# Interface mutations in a minibinder against a DUF4242 domain-containing protein

The target was a bacterial DUF4242 domain-containing protein.

Target sequence: MPRYIVERTVPKMSQEEWRDVGNRVVQSAAEMPGVTWIKCSISESEGKTYCEFEAPNAESLREHSRRASLPYDRVIPVEMQVDPSMFR

Starting binder sequence: GPSPEERAARRELRRVMRQVRRAARRAGLDEDFEDYARQIREEKTPARMLVKFAKAQLEQWRKAA

Here is the predicted structure of the unmutated complex.
């Protein structure tokens, strides 16, 4: 299954606002076959999120973002992933 | 119909989006603005949250200029 990073610009948000956003991301993925939210890396100081998904194609993630009511900056294909265990 | 609060937030959103457009133009990001504006028009989120997102975007693009 292809993998993507969705980059977003986000405001500072309260705990409740973050919970609402996260719930919308979960619900949107639940409605869409083949879209799975893996994890999200958040930099509040930079106002950016980098969320990793599996999805059939990039357009699915643009649609996921529309359903979640969240603007995005880019949908970036992940063509390769490596971790430290591959280099010991 | 929309509440007075929602109507006020939508007016503020229009005002902020004009600033976002100007920042994008100064940074050479006109096509990025058009995509962003389209996304904002399609959003169902209450306008007060869209204002917060748009202000965050404005800050990012002013730094890019």
């Amino acid at each position: 299954m292809p993998r993507y990073i969705v980059e977003r610009t986000v405001p500072k948000m309260s705990q409740e606002e973050w919970r609402d956003v996260g719930n919308r991301v979960v619900q949107s993925a639940a409605e869409m076959p083949g879209v799975t939210w893996i994890k999200c890396s958040i930099s509040e100081s930079e106002g950016k999120t980098y969320c990793e998904f599996e999805a059939p194609n990039a357009e699915s993630l643009r649609e996921h973002s529309r359903r979640a009511s969240l603007p995005y900056d880019r949908v970036i294909p992940v063509e390769m992933q490596v971790d430290p265990s591959m280099f010991r | 119909g929309p509440s007075p609060e929602e109507r006020a937030a939508r007016r503020e959103l229009r005002r902020v989006m004009r600033q976002v457009r100007r920042a994008a133009r100064r940074a050479g990001l006109d096509e990025d603005f058009e995509d962003y504006a389209r996304q904002i028009r399609e959003e169902k989120t209450p306008a007060r949250m869209l204002v917060k997102f748009a202000k965050a975007q404005l800050e990012q693009w002013r730094k890019a200029a």

All structures and binding effects described here were predicted by computation, and none was measured.

## 1. Gln39→Trp and Gln57→Asn

In the starting binder, Gln39 on helix 2 lay against target Tyr72 and hydrogen-bonded to its backbone, while Gln57 on helix 3 rested on target Thr9. The mutant with tryptophan and asparagine at these positions ranked worse than the start.

Trp39 reached target Ser69, Leu70 and Pro71 but lacked the backbone bond, and the shorter Asn57 only grazed target Thr9 and Asp73. Either loss could have been responsible.

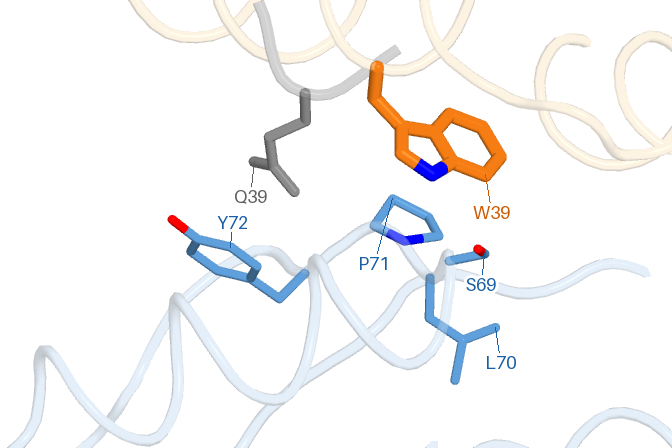
Gln39→Trp is shown with the old side chain in gray, the new one in orange and target Ser69, Leu70, Pro71 and Tyr72 in blue. Only one of the repeated predictions is pictured each time, with dashes for its possible hydrogen bonds; some don't hold up in repeat predictions, and the text doesn't count them.

## 2. Gln39→Tyr and Glu42→Trp

Binder Gln39, the partner of target Tyr72, became tyrosine, and Glu42, a helix 2 residue that brushed target Arg66, became tryptophan. Predicted binding was reduced relative to the start.

Tyr39 hydrogen-bonded to the backbone of target Ser69 instead of Tyr72, and Trp42 covered target Arg66, Arg67 and Ser69, while binder Glu43 lost touch with that serine. The added aromatic surface apparently did not repay the contacts given up.

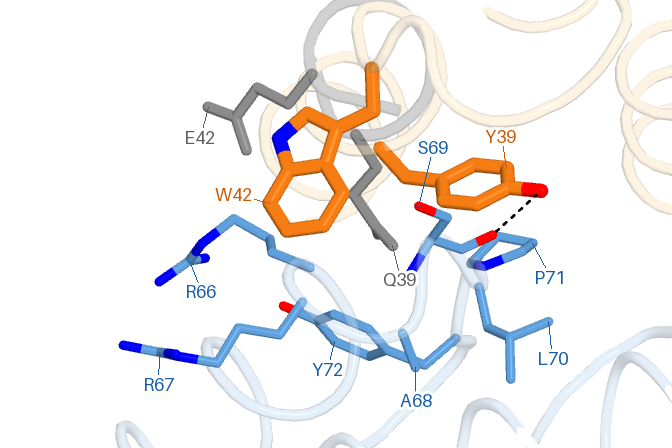
Gln39→Tyr and Glu42→Trp are shown beside the target segment from Arg66 to Tyr72.

## 3. Gln57→His

A single mutation placed histidine at binder position 57, where glutamine contacted target Thr9. By the model, this mutant was less likely to bind than the starting design.

His57 made only glancing contact with target Thr9 and Asp73, as asparagine had. The reach and flexibility of glutamine probably fitted the threonine better than a rigid ring did.

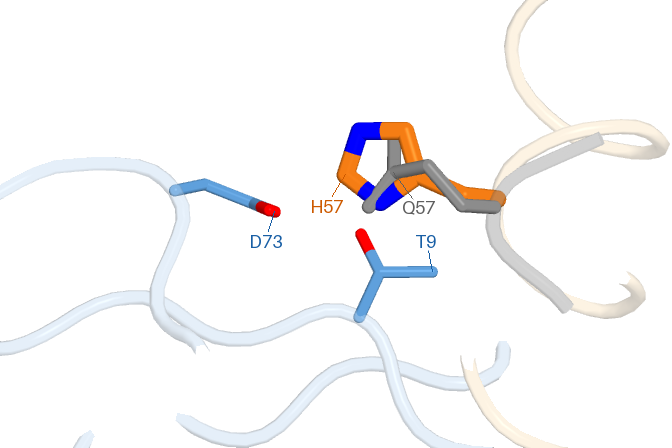
Gln57→His is shown with target Thr9 and Asp73.

## 4. Arg48→Asn and Phe53→Leu

On binder helix 3, Arg48 formed a salt bridge with target Glu17, and Phe53 sat among target Val10, Pro11, Leu70 and Pro71. Changing them to asparagine and leucine gave a worse ranking, so the starting design remained the current lead.

Asn48 had no stable partner, and Leu53 retained only target Pro71. The mutant thus gave up both a charge pair and much of its hold on a hydrophobic patch, and their costs could not be separated.

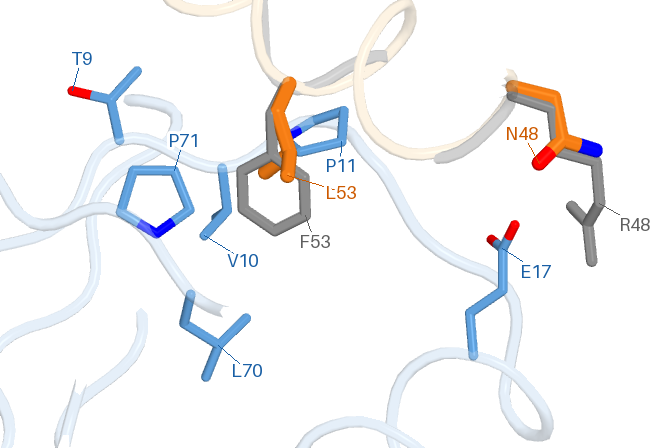
Arg48→Asn and Phe53→Leu are shown with target Val10, Pro11, Glu17, Leu70 and Pro71.

## 5. Glu43→Tyr and Thr45→Val

In the binder loop between helices 2 and 3, tyrosine replaced Glu43, which touched target Ser69 and Leu70. Valine replaced Thr45, which hydrogen-bonded to target Arg24 and the Ser69 backbone. Predicted binding improved, and this mutant became the current lead.

Tyr43 spread over target Arg66, Ser69, Leu70 and Pro71 and bonded to the Leu70 backbone. Val45, lacking a hydroxyl, simply leaned on target Ser69, while the backbone of binder Lys44 gained a hydrogen bond to that serine. These gains may have outweighed the threonine's lost bonds, although neither mutation was tested alone.

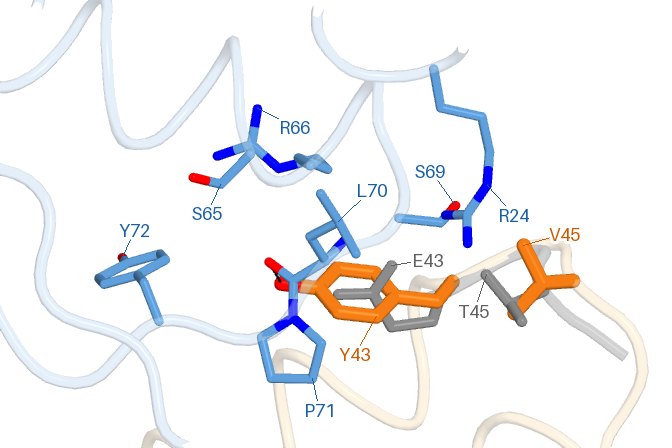
Glu43→Tyr and Thr45→Val are shown with target Arg24, Arg66, Ser69, Leu70 and Pro71.

## 6. Gln39→Arg and Glu42→Pro

In the current lead, Gln39 still bonded to the target Tyr72 backbone, and Glu42 formed a salt bridge with target Arg66. With arginine and proline in their places, the design ranked far worse.

Arg39 touched target Pro71 and Tyr72 without the hydrogen bond, Pro42 made no lasting contact, and binder Tyr43 lost its hold on target Ser69 and Leu70. Proline may also have distorted helix 2, and a more positive surface would be expected to suit target Arg66 poorly.

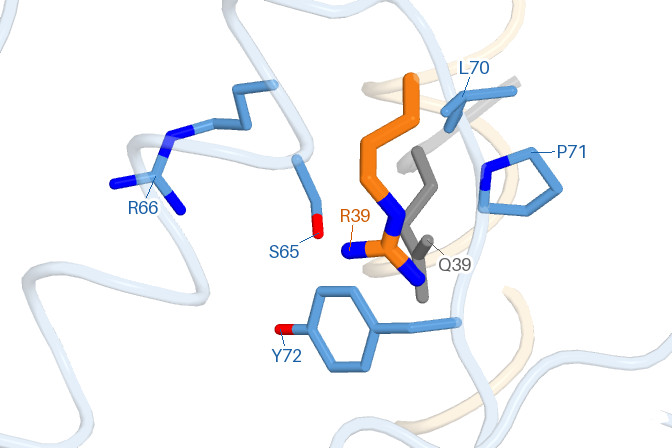
Gln39→Arg is shown with target Arg66, Leu70, Pro71 and Tyr72.

## 7. Gln39→Leu

Binder Gln39 was next changed alone, exchanging the amide that bonded to target Tyr72 for a nonpolar leucine of similar size. The model judged this mutant much less likely to bind than the current lead.

Leu39 contacted target Arg66 and Tyr72, but its side chain could not form a hydrogen bond. Binder Tyr43 and Val45 also lost contact with target Arg66 and Ser69, respectively. This isolated mutation suggested that position 39 needed the polar link to the target backbone, which may also have steadied the neighbouring loop.

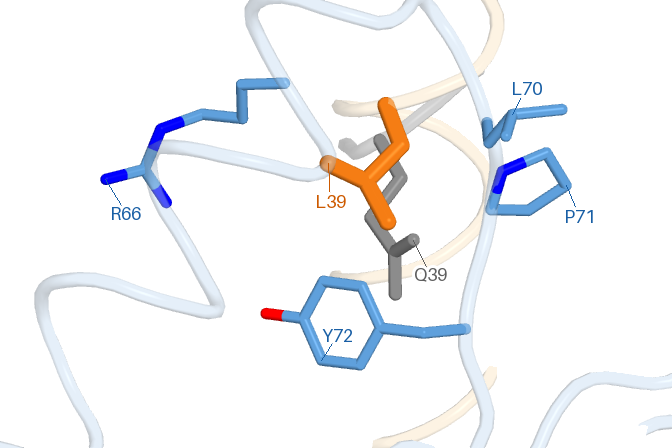
Gln39→Leu is shown among target Arg66, Leu70, Pro71 and Tyr72.

## 8. Asp35→Leu and Tyr43→Gly

Asp35 on binder helix 2, which had no consistent target partner, became leucine. Tyr43, which spanned target Arg66 and Ser69 to Pro71, became glycine. The mutant ranked better, and both mutations joined Val45 in the current lead.

Leu35 settled against target Tyr72, and binder Gln39 added contact with target Pro71. Gly43 scarcely reached target Ser69, and binder Val45 lost its contact there. Placing leucine against an aromatic ring was a plausible source of the gain, but glycine might also have eased the loop. The tyrosine's broad contacts were evidently dispensable in this setting.

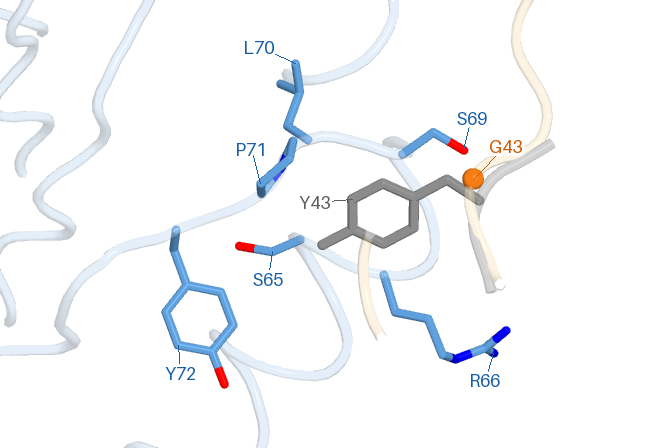
Tyr43→Gly is shown with target Arg66, Ser69, Leu70 and Pro71.

## 9. Gln39→Phe and Lys52→Gln

Phenylalanine replaced binder Gln39 beside target Pro71 and Tyr72. Glutamine replaced Lys52 on helix 3, which lay along target Pro11, bonded to the Lys12 backbone and paired with Glu17. Together they reduced predicted binding relative to the current lead.

Phe39 met target Ser69, Leu70 and Pro71 and left Tyr72, like the earlier aromatic replacements. The neutral Gln52 kept only target Pro11. Lost polar interactions at either site probably contributed.

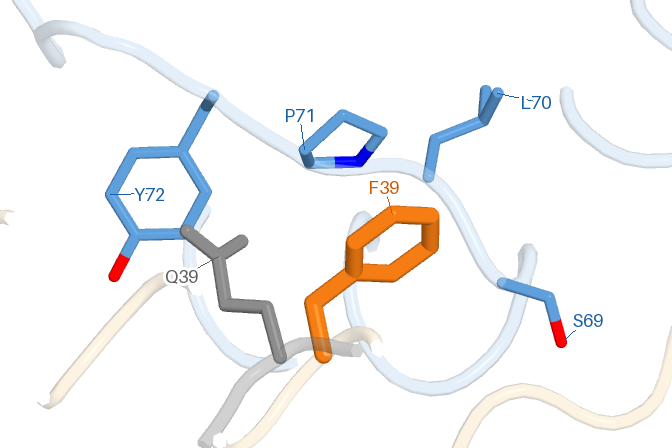
Gln39→Phe is shown with target Ser69, Leu70, Pro71 and Tyr72.

## 10. Lys52→Met and Phe53→Leu

Binder Lys52, which linked target Pro11, Lys12 and Glu17, became methionine, while Phe53 in the target's hydrophobic patch became leucine. Predicted binding fell sharply against the current lead.

The model could not place this binder reliably, so no new contacts could be assigned. Removing a charge and an aromatic ring side by side may have left helix 3 without an anchor.

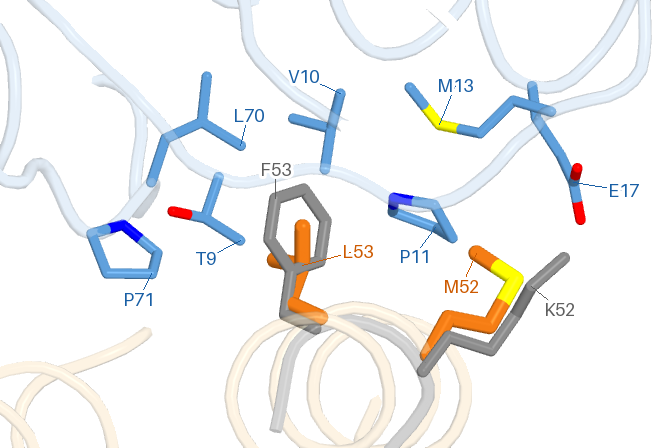
Lys52→Met and Phe53→Leu are shown with target Val10, Pro11, Glu17, Leu70 and Pro71.

## 11. Tyr36→Val and Gln60→Tyr

Tyr36 on binder helix 2 contacted target Pro71, and Gln60 on helix 3 touched target Thr9 and bonded to the Glu46 backbone. A mutant with valine and tyrosine at these sites ranked far below the current lead.

Val36 no longer engaged the target, and Tyr60 lay against target Thr9 and Lys48 without the backbone bond. Aromatic rings stack favourably on proline, so losing Tyr36 may have mattered, but so may the missing bond.

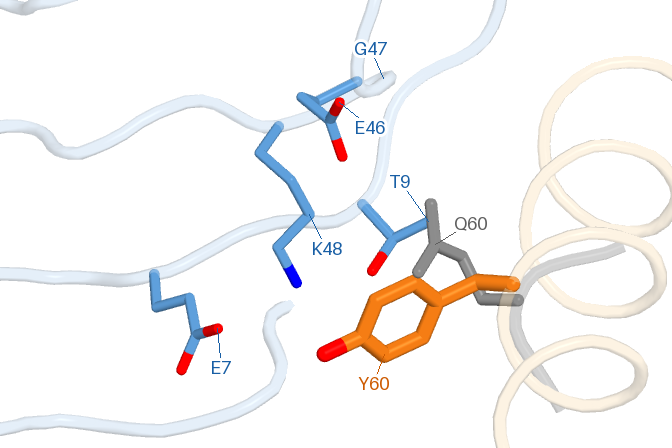
Gln60→Tyr is shown with target Thr9, Glu46 and Lys48.

## 12. Tyr36→Gln and Gln39→Ser

Binder Tyr36 and Gln39 both touched target Pro71, with Gln39 also bonding to Tyr72. Their mutation to glutamine and serine made binding much less likely, by the model, than for the current lead.

The binder shifted on the target. Gln36 took over the bond to the target Tyr72 backbone, and Ser39 touched target Arg66, but the links from binder Lys44 to target Ser69 and from binder Arg48 to target Glu17 disappeared. Supplying the same bond from another helical turn apparently did not preserve the wider fit.

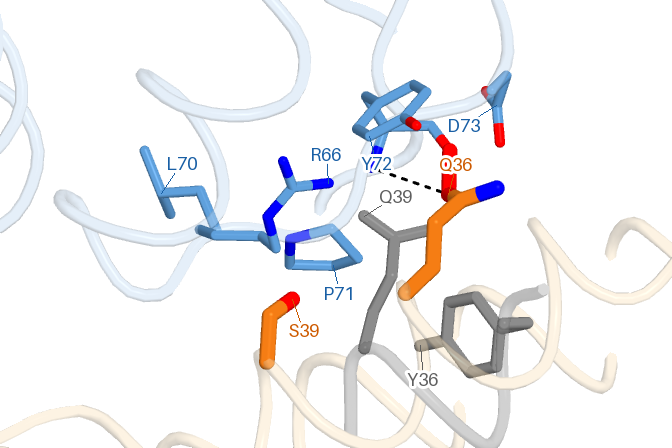
Tyr36→Gln and Gln39→Ser are shown with target Arg66, Pro71, Tyr72 and Asp73.

## 13. Ala56→Phe and Gln57→Ser

On binder helix 3, phenylalanine replaced Ala56, which faced target Pro11, and serine replaced Gln57, which met target Thr9. The result ranked far worse than the current lead.

No dependable binding arrangement emerged, leaving no contacts to explain the result. A large ring may not have fitted where alanine sat, and serine may have been too short to reach the threonine.

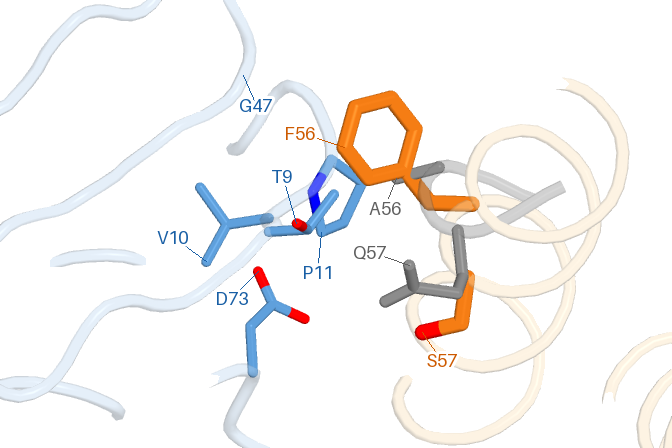
Ala56→Phe and Gln57→Ser are shown with target Thr9, Val10, Pro11 and Asp73.

## 14. Gly43→Met

Gly43 in the binder loop, which only skimmed target Ser69, was mutated to methionine. This single mutation improved predicted binding and was carried forward with Leu35 and Val45.

Met43 rested against target Ser69 and Pro71. Elsewhere, binder Met49 gained contact with target Met13, while binder Val45 lost contact with target Arg24. A flexible, unbranched side chain probably covered surface that glycine had left open without disturbing the loop's backbone bond.

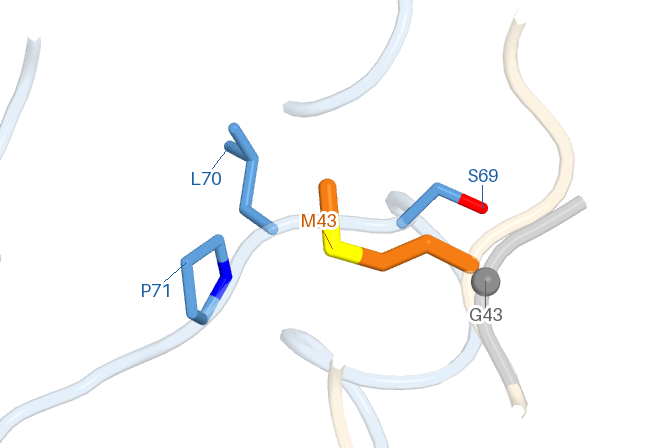
Gly43→Met is shown with target Ser69, Leu70 and Pro71.

## 15. Lys52→Trp and Gln57→Lys

Binder Lys52, the partner of target Pro11, Lys12 and Glu17, became tryptophan, and Gln57, next to target Thr9, became lysine. Compared with the current lead, predicted binding was greatly reduced.

Lys57 gained a hydrogen bond to target Thr9 and a salt bridge with Asp73. Trp52 touched target Pro11 and Glu17 but made neither of lysine's polar interactions. Binder Arg48 also lost its salt bridge, Lys44 its backbone bond and Leu35 its contact with target Tyr72. These losses seemed to outweigh the new charge pair.

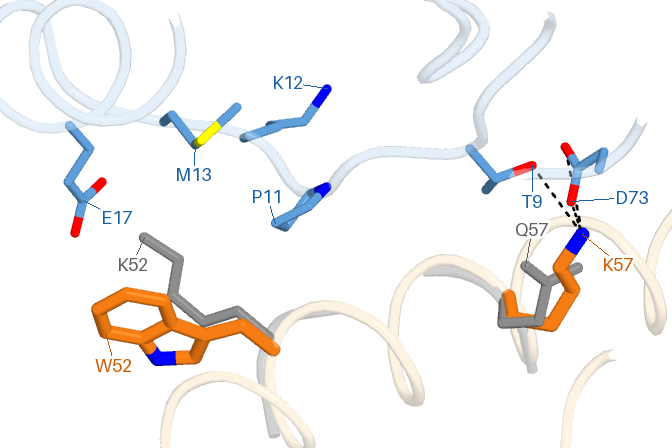
Lys52→Trp and Gln57→Lys are shown with target Thr9, Pro11, Lys12, Glu17 and Asp73.

## 16. Met43→Leu

Leucine was substituted for binder Met43, which contacted target Ser69 and Pro71. The mutant ranked worse than the current lead.

Leu43 kept both contacts and added target Leu70. However, binder Lys44, Arg48 and Met49 lost their respective links to target Ser69, Glu17 and Met13. The branched side chain may have nudged the loop and the start of helix 3 out of position.

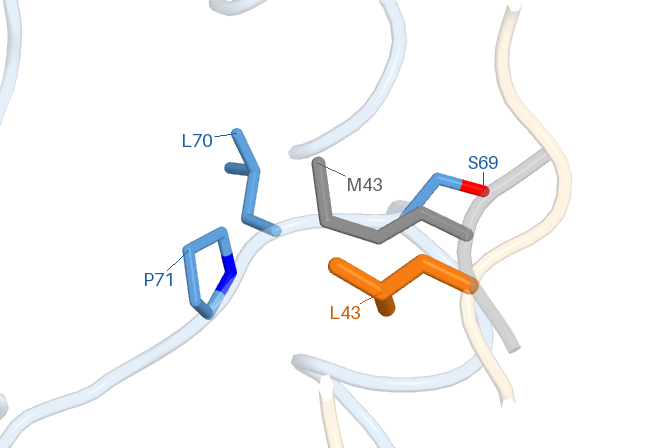
Met43→Leu is shown beside target Ser69, Leu70 and Pro71.

## 17. Met43→Ala and Lys52→Arg

Binder Met43, against target Ser69 and Pro71, was shortened to alanine, and Lys52, against target Pro11, Lys12 and Glu17, became arginine. Predicted binding was essentially unchanged, and the current lead was retained.

Arg52 reproduced the lysine's interactions, consistent with a need for a long, positive side chain. Ala43 kept only target Ser69, and binder Arg48 lost its salt bridge. Both mutations may have been nearly neutral, or their effects may have cancelled.

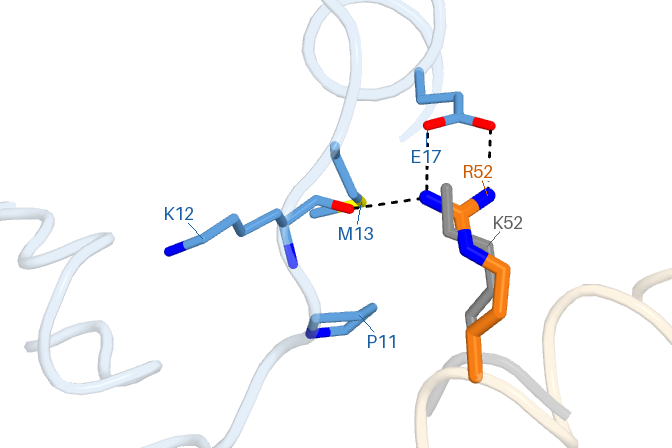
Lys52→Arg is shown with target Pro11, Lys12, Met13 and Glu17.

## The final design and the target's preferences

The best design was mutant 14, which differed from the start by Asp35→Leu, Glu43→Met and Thr45→Val. It ranked far better than the starting binder, and its interface was predicted with confidence.

Final binder sequence: GPSPEERAARRELRRVMRQVRRAARRAGLDEDFELYARQIREMKVPARMLVKFAKAQLEQWRKAA

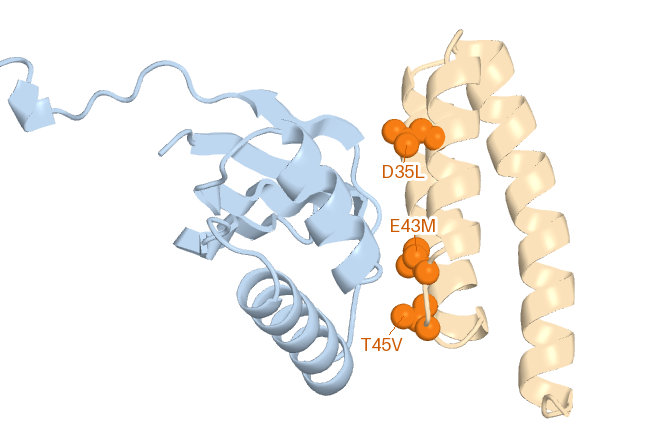
The final complex is shown with the target in pale blue, the binder in pale orange and the side chains that differ from the start as orange spheres.

The predictions favoured a nonpolar centre on the binder, with aromatic Phe53 over target Val10, Pro11, Leu70 and Pro71. Around it, binder Tyr36 met target Pro71, Leu35 met target Tyr72, Met49 met target Met13 and the small Ala56 met target Pro11. In the binder loop, methionine at position 43 outranked glycine and leucine, alongside Val45 and a backbone bond from Lys44 to target Ser69.

They also favoured specific polar partners: glutamine at binder position 39 for the target Tyr72 backbone, lysine or arginine at 52 for target Glu17 and the Lys12 backbone, and glutamines at 57 and 60 for target Thr9, the latter also reaching the Glu46 backbone. Binder Arg48 offered further positive charge to target Glu17. Only positions 39, 43 and 57 were mutated singly, so the other preferences were less certain.

The predictions disfavoured every mutant that replaced binder Gln39 or Gln57, removed the charge at 52 or removed the ring at 36 or 53. Proline at 42, phenylalanine at 56 and tyrosine at 60 each appeared in a pair that ranked far worse. Added nonpolar contact was favoured only in designs that kept the polar anchors at 39 and 52.